# Side-chain changes in a minibinder modelled against MprA

Target, the response regulator MprA from Pirellulaceae (possibly one domain of it): MATASSLNTDTTAPGLLVEDNMLVQQSLRHALNILGFPSKVAQDGIEAMEMLRSEPFSFVLMDVQMPGKGGIDVLLELRQLDCPNTQVPVVIMSGNESESVIAFRSGANEFLTKPISVKLLAETIQRLKDGKNSHGKDSSN

Starting design, an 83-residue minibinder: QSSKKKRKLKLIAYLTEFIMELAEYLFEKGKISEEKFKKIDKKLDELLARFLKAEDSDFDDDDDFDEEEFERIFDFFFQFISN

Predicted complex (target, then binder):
Amino acid sequence: MATASSLNTDTTAPGLLVEDNMLVQQSLRHALNILGFPSKVAQDGIEAMEMLRSEPFSFVLMDVQMPGKGGIDVLLELRQLDCPNTQVPVVIMSGNESESVIAFRSGANEFLTKPISVKLLAETIQRLKDGKNSHGKDSSN
Amino acid sequence: QSSKKKRKLKLIAYLTEFIMELAEYLFEKGKISEEKFKKIDKKLDELLARFLKAEDSDFDDDDDFDEEEFERIFDFFFQFISN
């Protein structure tokens, strides 16, 4: 459960989008903004970890396959931190649905298979911000 | 080269479908007008037609792939959707 912004609704933290392809990154960032989920961006897992250590986020939307530190490695490291983002809701994106098992085992809250359904994206993030999918899942707080 | 062209087409198809789904979602939610939705649909069809034509001709196809051009094209769609 994201806790840093829950008591002060006027300071709701942005999302974090982790995506190394610039065209996909900018398209998703624009879409998230239009859908009402403004987000900051990280181009790789190293940058993502730096941001996750330094400022709060209300959700993370993260690609699995990235050069260097992949999304599953970021997720595993994140869940071991002692920081406000340790339990931030994480949505893993992948073109390979079979990666969903390891994503959930690693502490992901949701998994989206590429190509990303806009309806599923919007509904998934809304559920996570409402707190429904962060309770009683395989990575409950 | 062939793998570069395949990557370009895959990325374009992915982002085109994503933008179309966004427009459909917003239209169903009453956030954009039917007129705006139809303009987006028509422009995306024109974009796809241009890529099919470029595949048949050699104008700036493999060696001059311009990610900044596609970024500008997709940014136009997002700005148009927002306005």

The site on MprA was largely hydrophobic. It comprised a helical stretch from Met22 to Leu35, the loop residues Asn21, Pro115, Ile116 and Ser117, and the helical Val118, Lys119 and Ala122. The binder met it with helices 1 and 3, placing its Phe18, Leu22 and Tyr25 around the target's Val118 and its Phe78 against the target's Ser27, His30, Ala31 and Ile34.

Every structure described here, and every gain, loss or tie, was estimated by computation and not measured. Each candidate was made from, and compared with, the best design up to that point, called the reference. Changes always refer to binder positions.

## F74D/D75E/F78S

The candidate carrying F74D/D75E/F78S, all in helix 3, was a poorer predicted binder than the starting design. Ser78 kept none of the phenylalanine's packing, the hydrogen bond to the target's His30 passed from position 75 to Asp74, and the pose shifted. Removing the Phe78 ring plausibly cost more than new contacts elsewhere returned, although the changes were not separated.

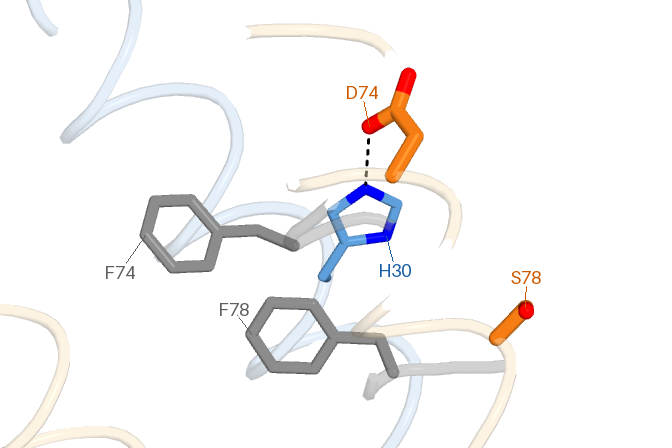
F78S and F74D near the target's His30, with the old binder laid onto the new pose, old side chains gray, new ones orange and target residues blue. These views use one predicted model apiece and draw its polar contacts as dashes; the description keeps to bonds found in a majority of the models.

## L52K

L52K came out ahead in the prediction and became the reference. Neither side chain at this helix 2 position made steady contact with MprA, so any effect was presumably indirect. Elsewhere, the binder's Leu11 now packed against the target's Val24, and its Tyr14 gained a hydrogen bond to the backbone of the target's Ile116.

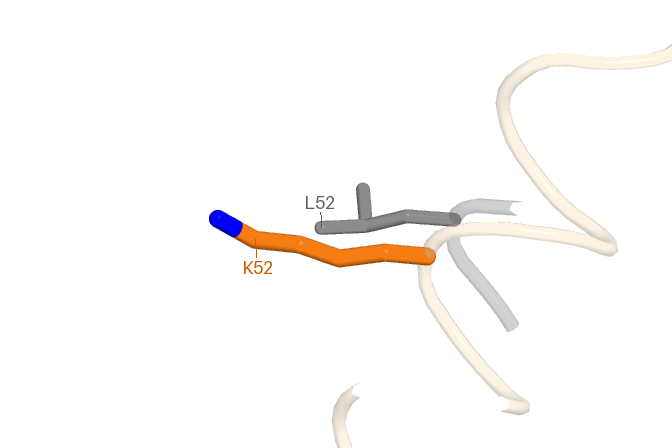
L52K, with no target residue close enough to be drawn.

## E71D/F74Y/I81V

With E71D/F74Y/I81V, the design was far less likely to bind, by the model. Tyr74 left the target's Leu23 for Ser27 and His30, hydrogen bonding to the Ser27 backbone. The shorter Asp71 only grazed Leu23, while Val81 still reached Ile34. The binder's Leu11, Asp75 and Phe78 also lost contacts, suggesting that the new hydrogen bond came at the expense of the surrounding fit.

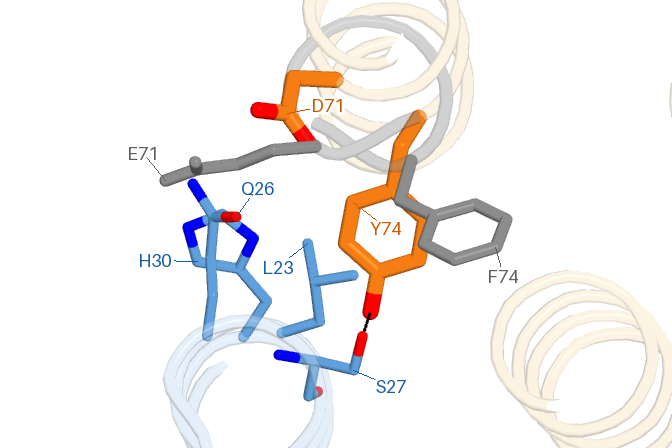
F74Y and E71D beside the target's Leu23, Gln26, Ser27 and His30.

## L22Q/Y25L/D75E

L22Q/Y25L/D75E scored far below the reference, and the model could no longer place the binder with confidence. In helix 1, Leu22 had lain against the target's Ala31, Ile34, Leu35 and Val118, and Tyr25 against Leu35, Val118, Lys119 and Ala122. A polar amide and a smaller side chain probably suited this hydrophobic patch badly, but neither was tried alone.

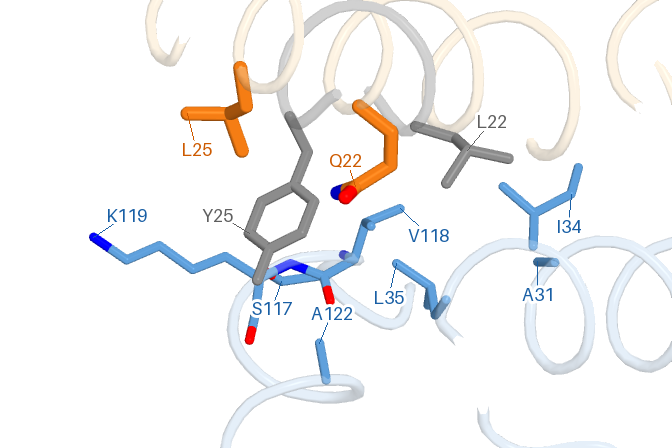
L22Q and Y25L laid onto the earlier design's pose, near the target's Ala31, Ile34, Leu35 and Val118.

## E71W/F74D/F78H

The helix 3 combination E71W/F74D/F78H was a much poorer predicted binder. Trp71 reached the target's Gln26 as well as Leu23, and Asp74 gave up Leu23 to take over the hydrogen bond to His30. His78 retained only His30 from the broad footprint of phenylalanine. Making positions 74 and 78 polar had again accompanied a loss, consistent with a need for nonpolar cover here.

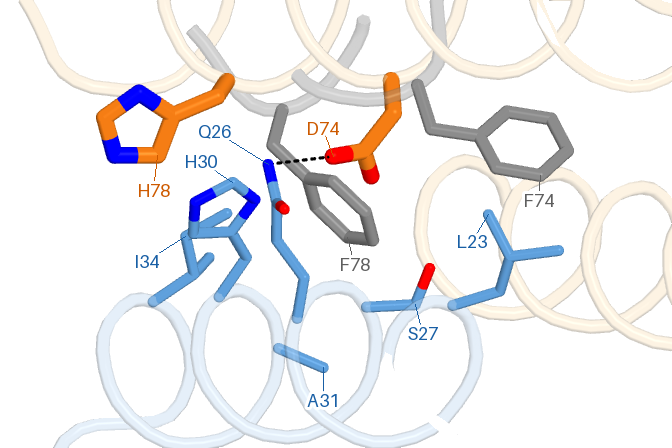
F78H and F74D facing the target's Leu23, Ser27, His30, Ala31 and Ile34.

## Y14F

Y14F was expected to hurt binding. The ring, in helix 1, still rested on the target's Pro115, but the hydrogen bond to the Ile116 backbone disappeared. Because phenylalanine differs from tyrosine only in lacking the hydroxyl, that bond was the likeliest source of the difference.

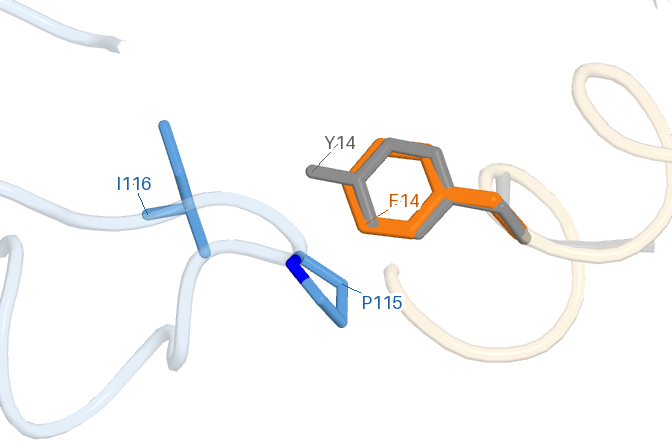
Y14F beside the target's Pro115 and Ile116.

## K31Y

K31Y fell behind the reference in the prediction. Neither residue at this loop position touched the target steadily. The binder's Asp75 lost its hydrogen bond to the target's His30, but the contacts offered no clear explanation for the outcome.

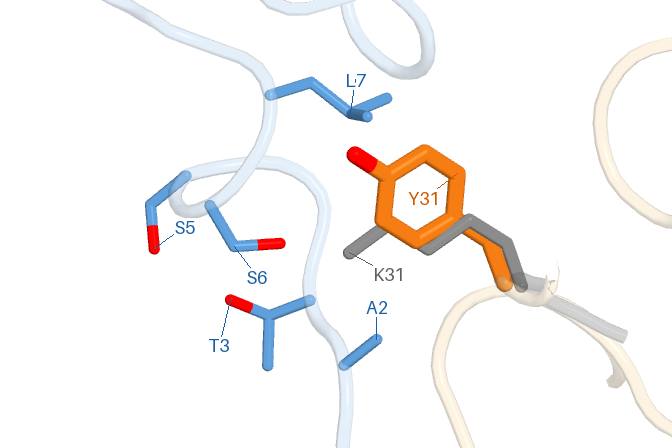
K31Y with the target's Ala2, Thr3, Ser5, Ser6 and Leu7.

## E21R/K29V/K31I

The model rated E21R/K29V/K31I much less likely to bind. In helix 1, Glu21 had packed on the target's Val118 and hydrogen bonded to its backbone, whereas Arg21 merely brushed it. A carboxylate can accept a bond from a backbone NH and an arginine side chain cannot, which may explain the loss. Positions 29 and 31 stayed out of steady contact, but the binder's Leu11 lost Val24 and its Tyr14 lost the bond to Ile116.

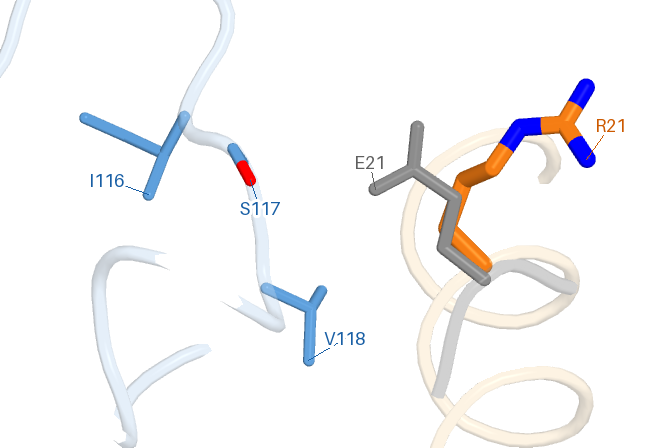
E21R beside the target's Ile116, Ser117 and Val118.

## D75E

On its own, D75E left predicted binding essentially unchanged and was not retained. The longer acid kept the hydrogen bond to the target's His30 and added some packing against it. This change was therefore unlikely to have driven the earlier losses in which it took part.

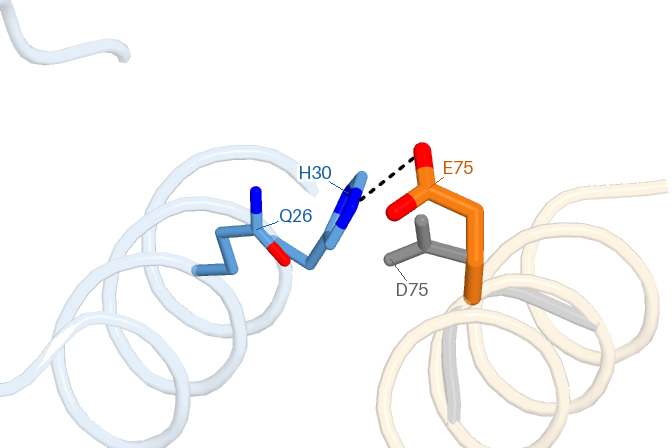
D75E near the target's Gln26 and His30.

## L22T

L22T scored far below the reference. Threonine lost the leucine's contacts with the target's Ile34 and Leu35 and scarcely reached Ala31 and Val118. As a single change, it gave direct evidence for the importance of position 22, where a short, polar side chain apparently left the hydrophobic patch unfilled.

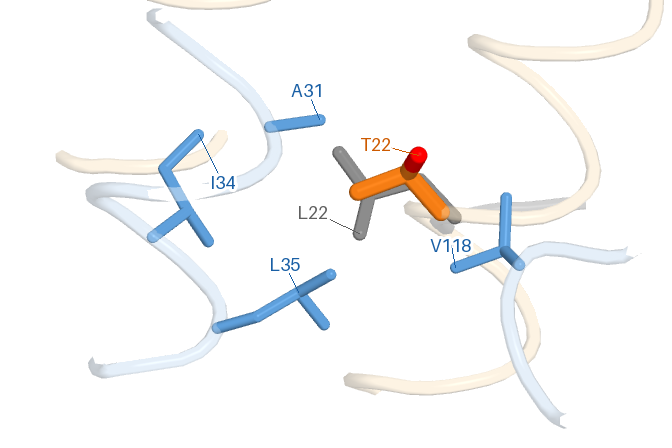
L22T facing the target's Ala31, Ile34, Leu35 and Val118.

## I12Q/F18L/E21L

I12Q/F18L/E21L gave a far poorer predicted binder, for which no reliable pose emerged. Ile12 had only skimmed the target's Leu23, but Phe18 had packed against Leu28, Ala31 and Val118, and Glu21 had bonded to the Val118 backbone. Leucine offered less surface than the ring and could not form the glutamate's hydrogen bond, so either change may have contributed.

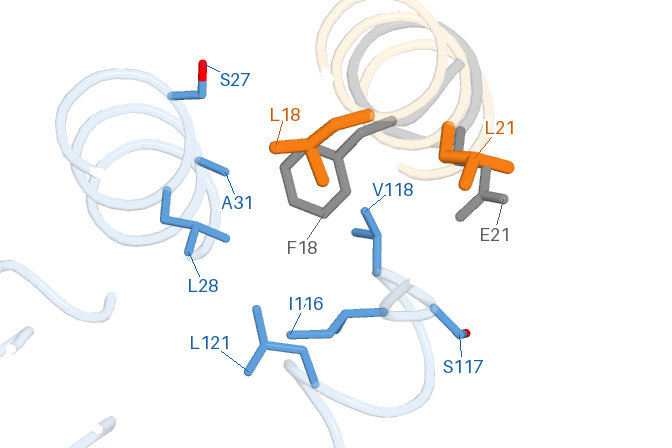
F18L and E21L near the target's Leu28, Ala31, Ser117 and Val118.

## S82F

S82F was expected to hurt binding severely. At the end of helix 3, phenylalanine packed against the target's Ile34, which serine had hardly reached, but the binder's distant Leu11 lost contact with the target's Val24. The ring may have been too bulky for the binder to sit as before.

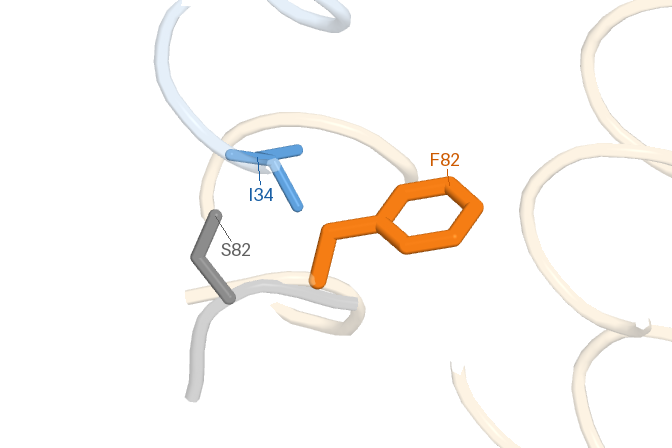
S82F beside the target's Ile34.

## L11F/K31Q/D75T

The L11F/K31Q/D75T candidate came out far behind in the prediction. Phe11 added the target's Leu23 to the existing Val24 contact, Thr75 lost the hydrogen bond to His30, and Gln31 made no steady contact. Crowding by the larger residue at position 11 was possible, but the contacts did not identify a cause.

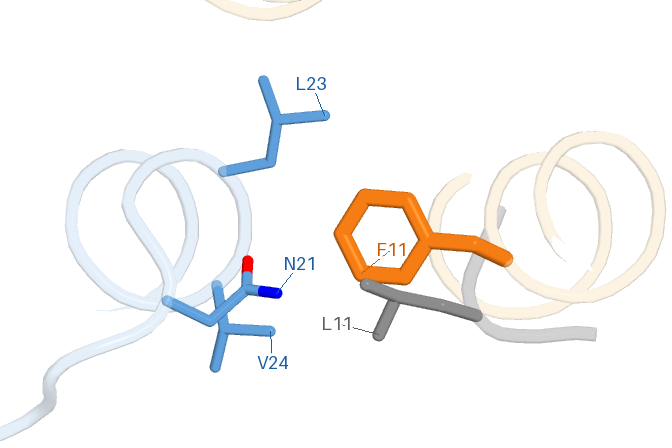
L11F near the target's Asn21, Leu23 and Val24.

## L26M/D63S/S82A

L26M/D63S/S82A was a better predicted binder and replaced the reference. Met26, in helix 1, preserved the leucine's packing on the target's Ile34, and Ala82 now packed there too. Ser63, in a loop, had no steady target contact. A small nonpolar group at position 82 may have fitted where phenylalanine had not, though the gain belonged to the changes together.

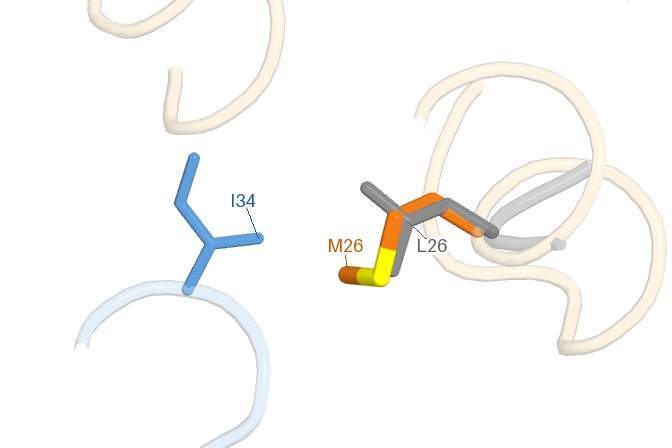
L26M beside the target's Ile34.

## L15Y/E21K/L22F

L15Y/E21K/L22F scored far below the new reference. Glu21 had by now been hydrogen bonding to the target's Ser117 as well as the Val118 backbone, and lysine kept neither bond. Tyr15 moved from the target's Leu23 to Val24 and Ser27. Phe22 retained the leucine's partners, but the binder's Ile81 lost Ile34. Both the missing acceptor and the added bulk were plausible causes.

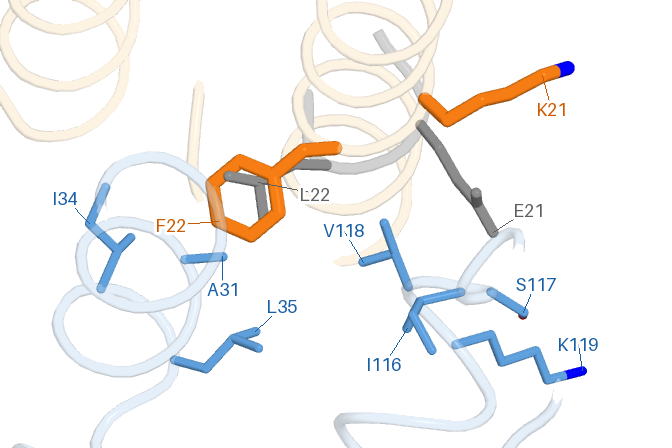
L22F and E21K near the target's Ala31, Ile34, Leu35, Ser117 and Val118.

## D75S

D75S was about level with the reference in the prediction and was not carried forward. Serine made only glancing contact with the target's His30 and no hydrogen bond. That bond thus appeared dispensable, perhaps because water competes well for polar groups at the edge of an interface.

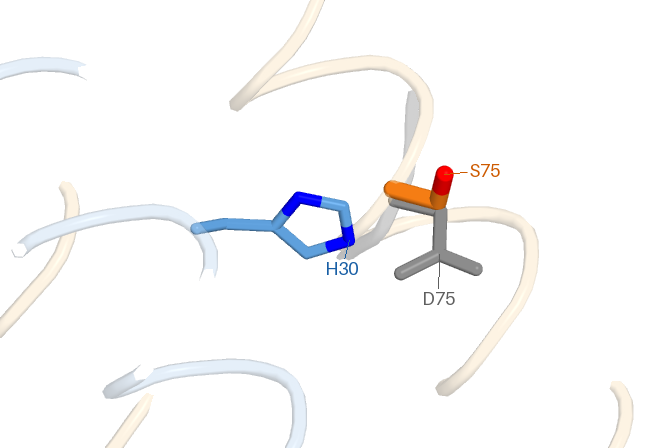
D75S beside the target's His30.

## K43G/F70V/E71L

K43G/F70V/E71L made the design more likely to bind, by the model, and became the reference. In helix 3, Val70 packed on the target's Leu23, which phenylalanine had only grazed, and Leu71 covered both Leu23 and Gln26. The binder's Glu67 also gained contact with Leu23, while its Phe74 lost it. Gly43, in helix 2, made no steady contact. Aliphatic side chains probably matched the target's leucine better, although no change was isolated.

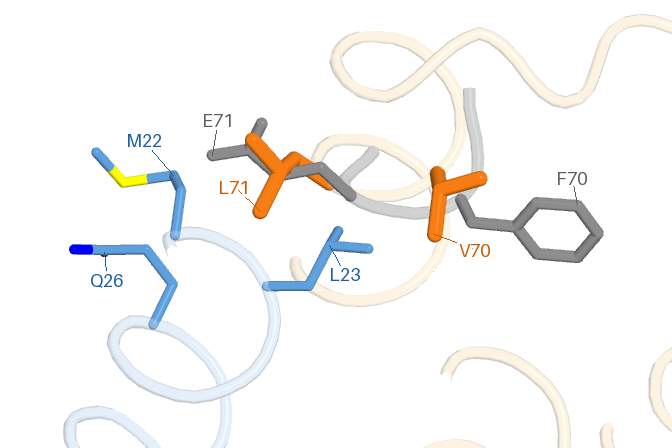
E71L and F70V near the target's Met22, Leu23 and Gln26.

## Q1S/E21Q/E67N

Q1S/E21Q/E67N made little difference to predicted binding, and the reference stood. Gln21 lost its contacts with the target's Ser117 but kept the packing and backbone hydrogen bond at Val118. Asn67 still touched the target's Leu23, and Ser1 had no steady contact. Position 21 thus seemed to need an acceptor more than a negative charge.

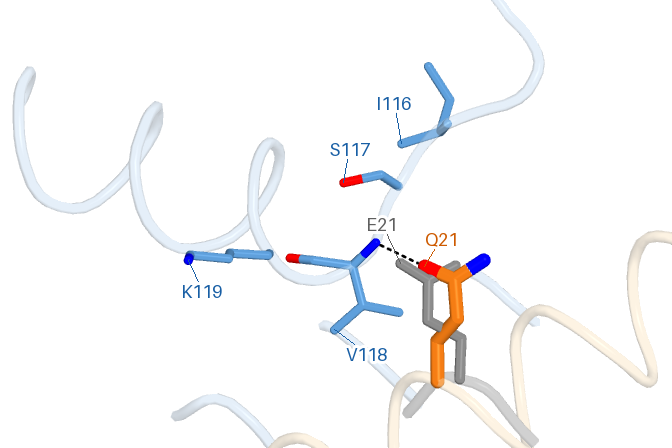
E21Q beside the target's Ile116, Ser117, Val118 and Lys119.

## The resulting design and the preferences of the site

The best design overall combined L52K, L26M/D63S/S82A and K43G/F70V/E71L. It was a far better predicted binder than the start, with a confidently modelled interface.

Its sequence: QSSKKKRKLKLIAYLTEFIMELAEYMFEKGKISEEKFKKIDKGLDELLARFKKAEDSDFDDDSDFDEEEVLRIFDFFFQFIAN

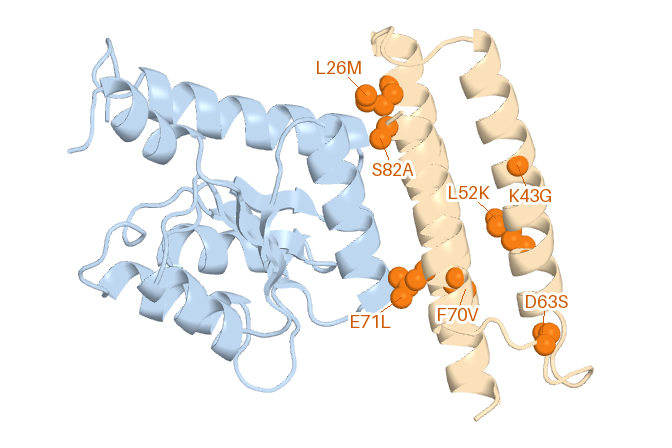
The final complex, with the target pale blue, the binder pale orange and side chains that differ from the start as orange spheres.

The predictions favored a hydrophobic core over the target's Leu28, Ala31, Ile34, Leu35 and Val118. Leucine at binder position 22 had the most direct support, while the case for aromatic residues at 18, 25 and 78 rested on combined changes. Beside this core, they favored hydrogen bonds to the target's backbone, from Tyr14 to Ile116 and from glutamate or glutamine at 21 to Val118. At the margins, the preferred design placed Val70 and Leu71 on the target's Leu23, and Met26, Ile81 and the small Ala82 on its Ile34. Position 75 tolerated aspartate, glutamate or serine.

The predictions disfavored a short or polar residue at 22, removal of the Tyr14 hydroxyl, a bulky ring at 82 and tyrosine at 31. Less certainly, they also disfavored basic or purely nonpolar residues at 21 and polar replacements at 74 and 78. Added contacts were not enough in themselves, and the gains came in candidates that left the core and its backbone hydrogen bonds intact.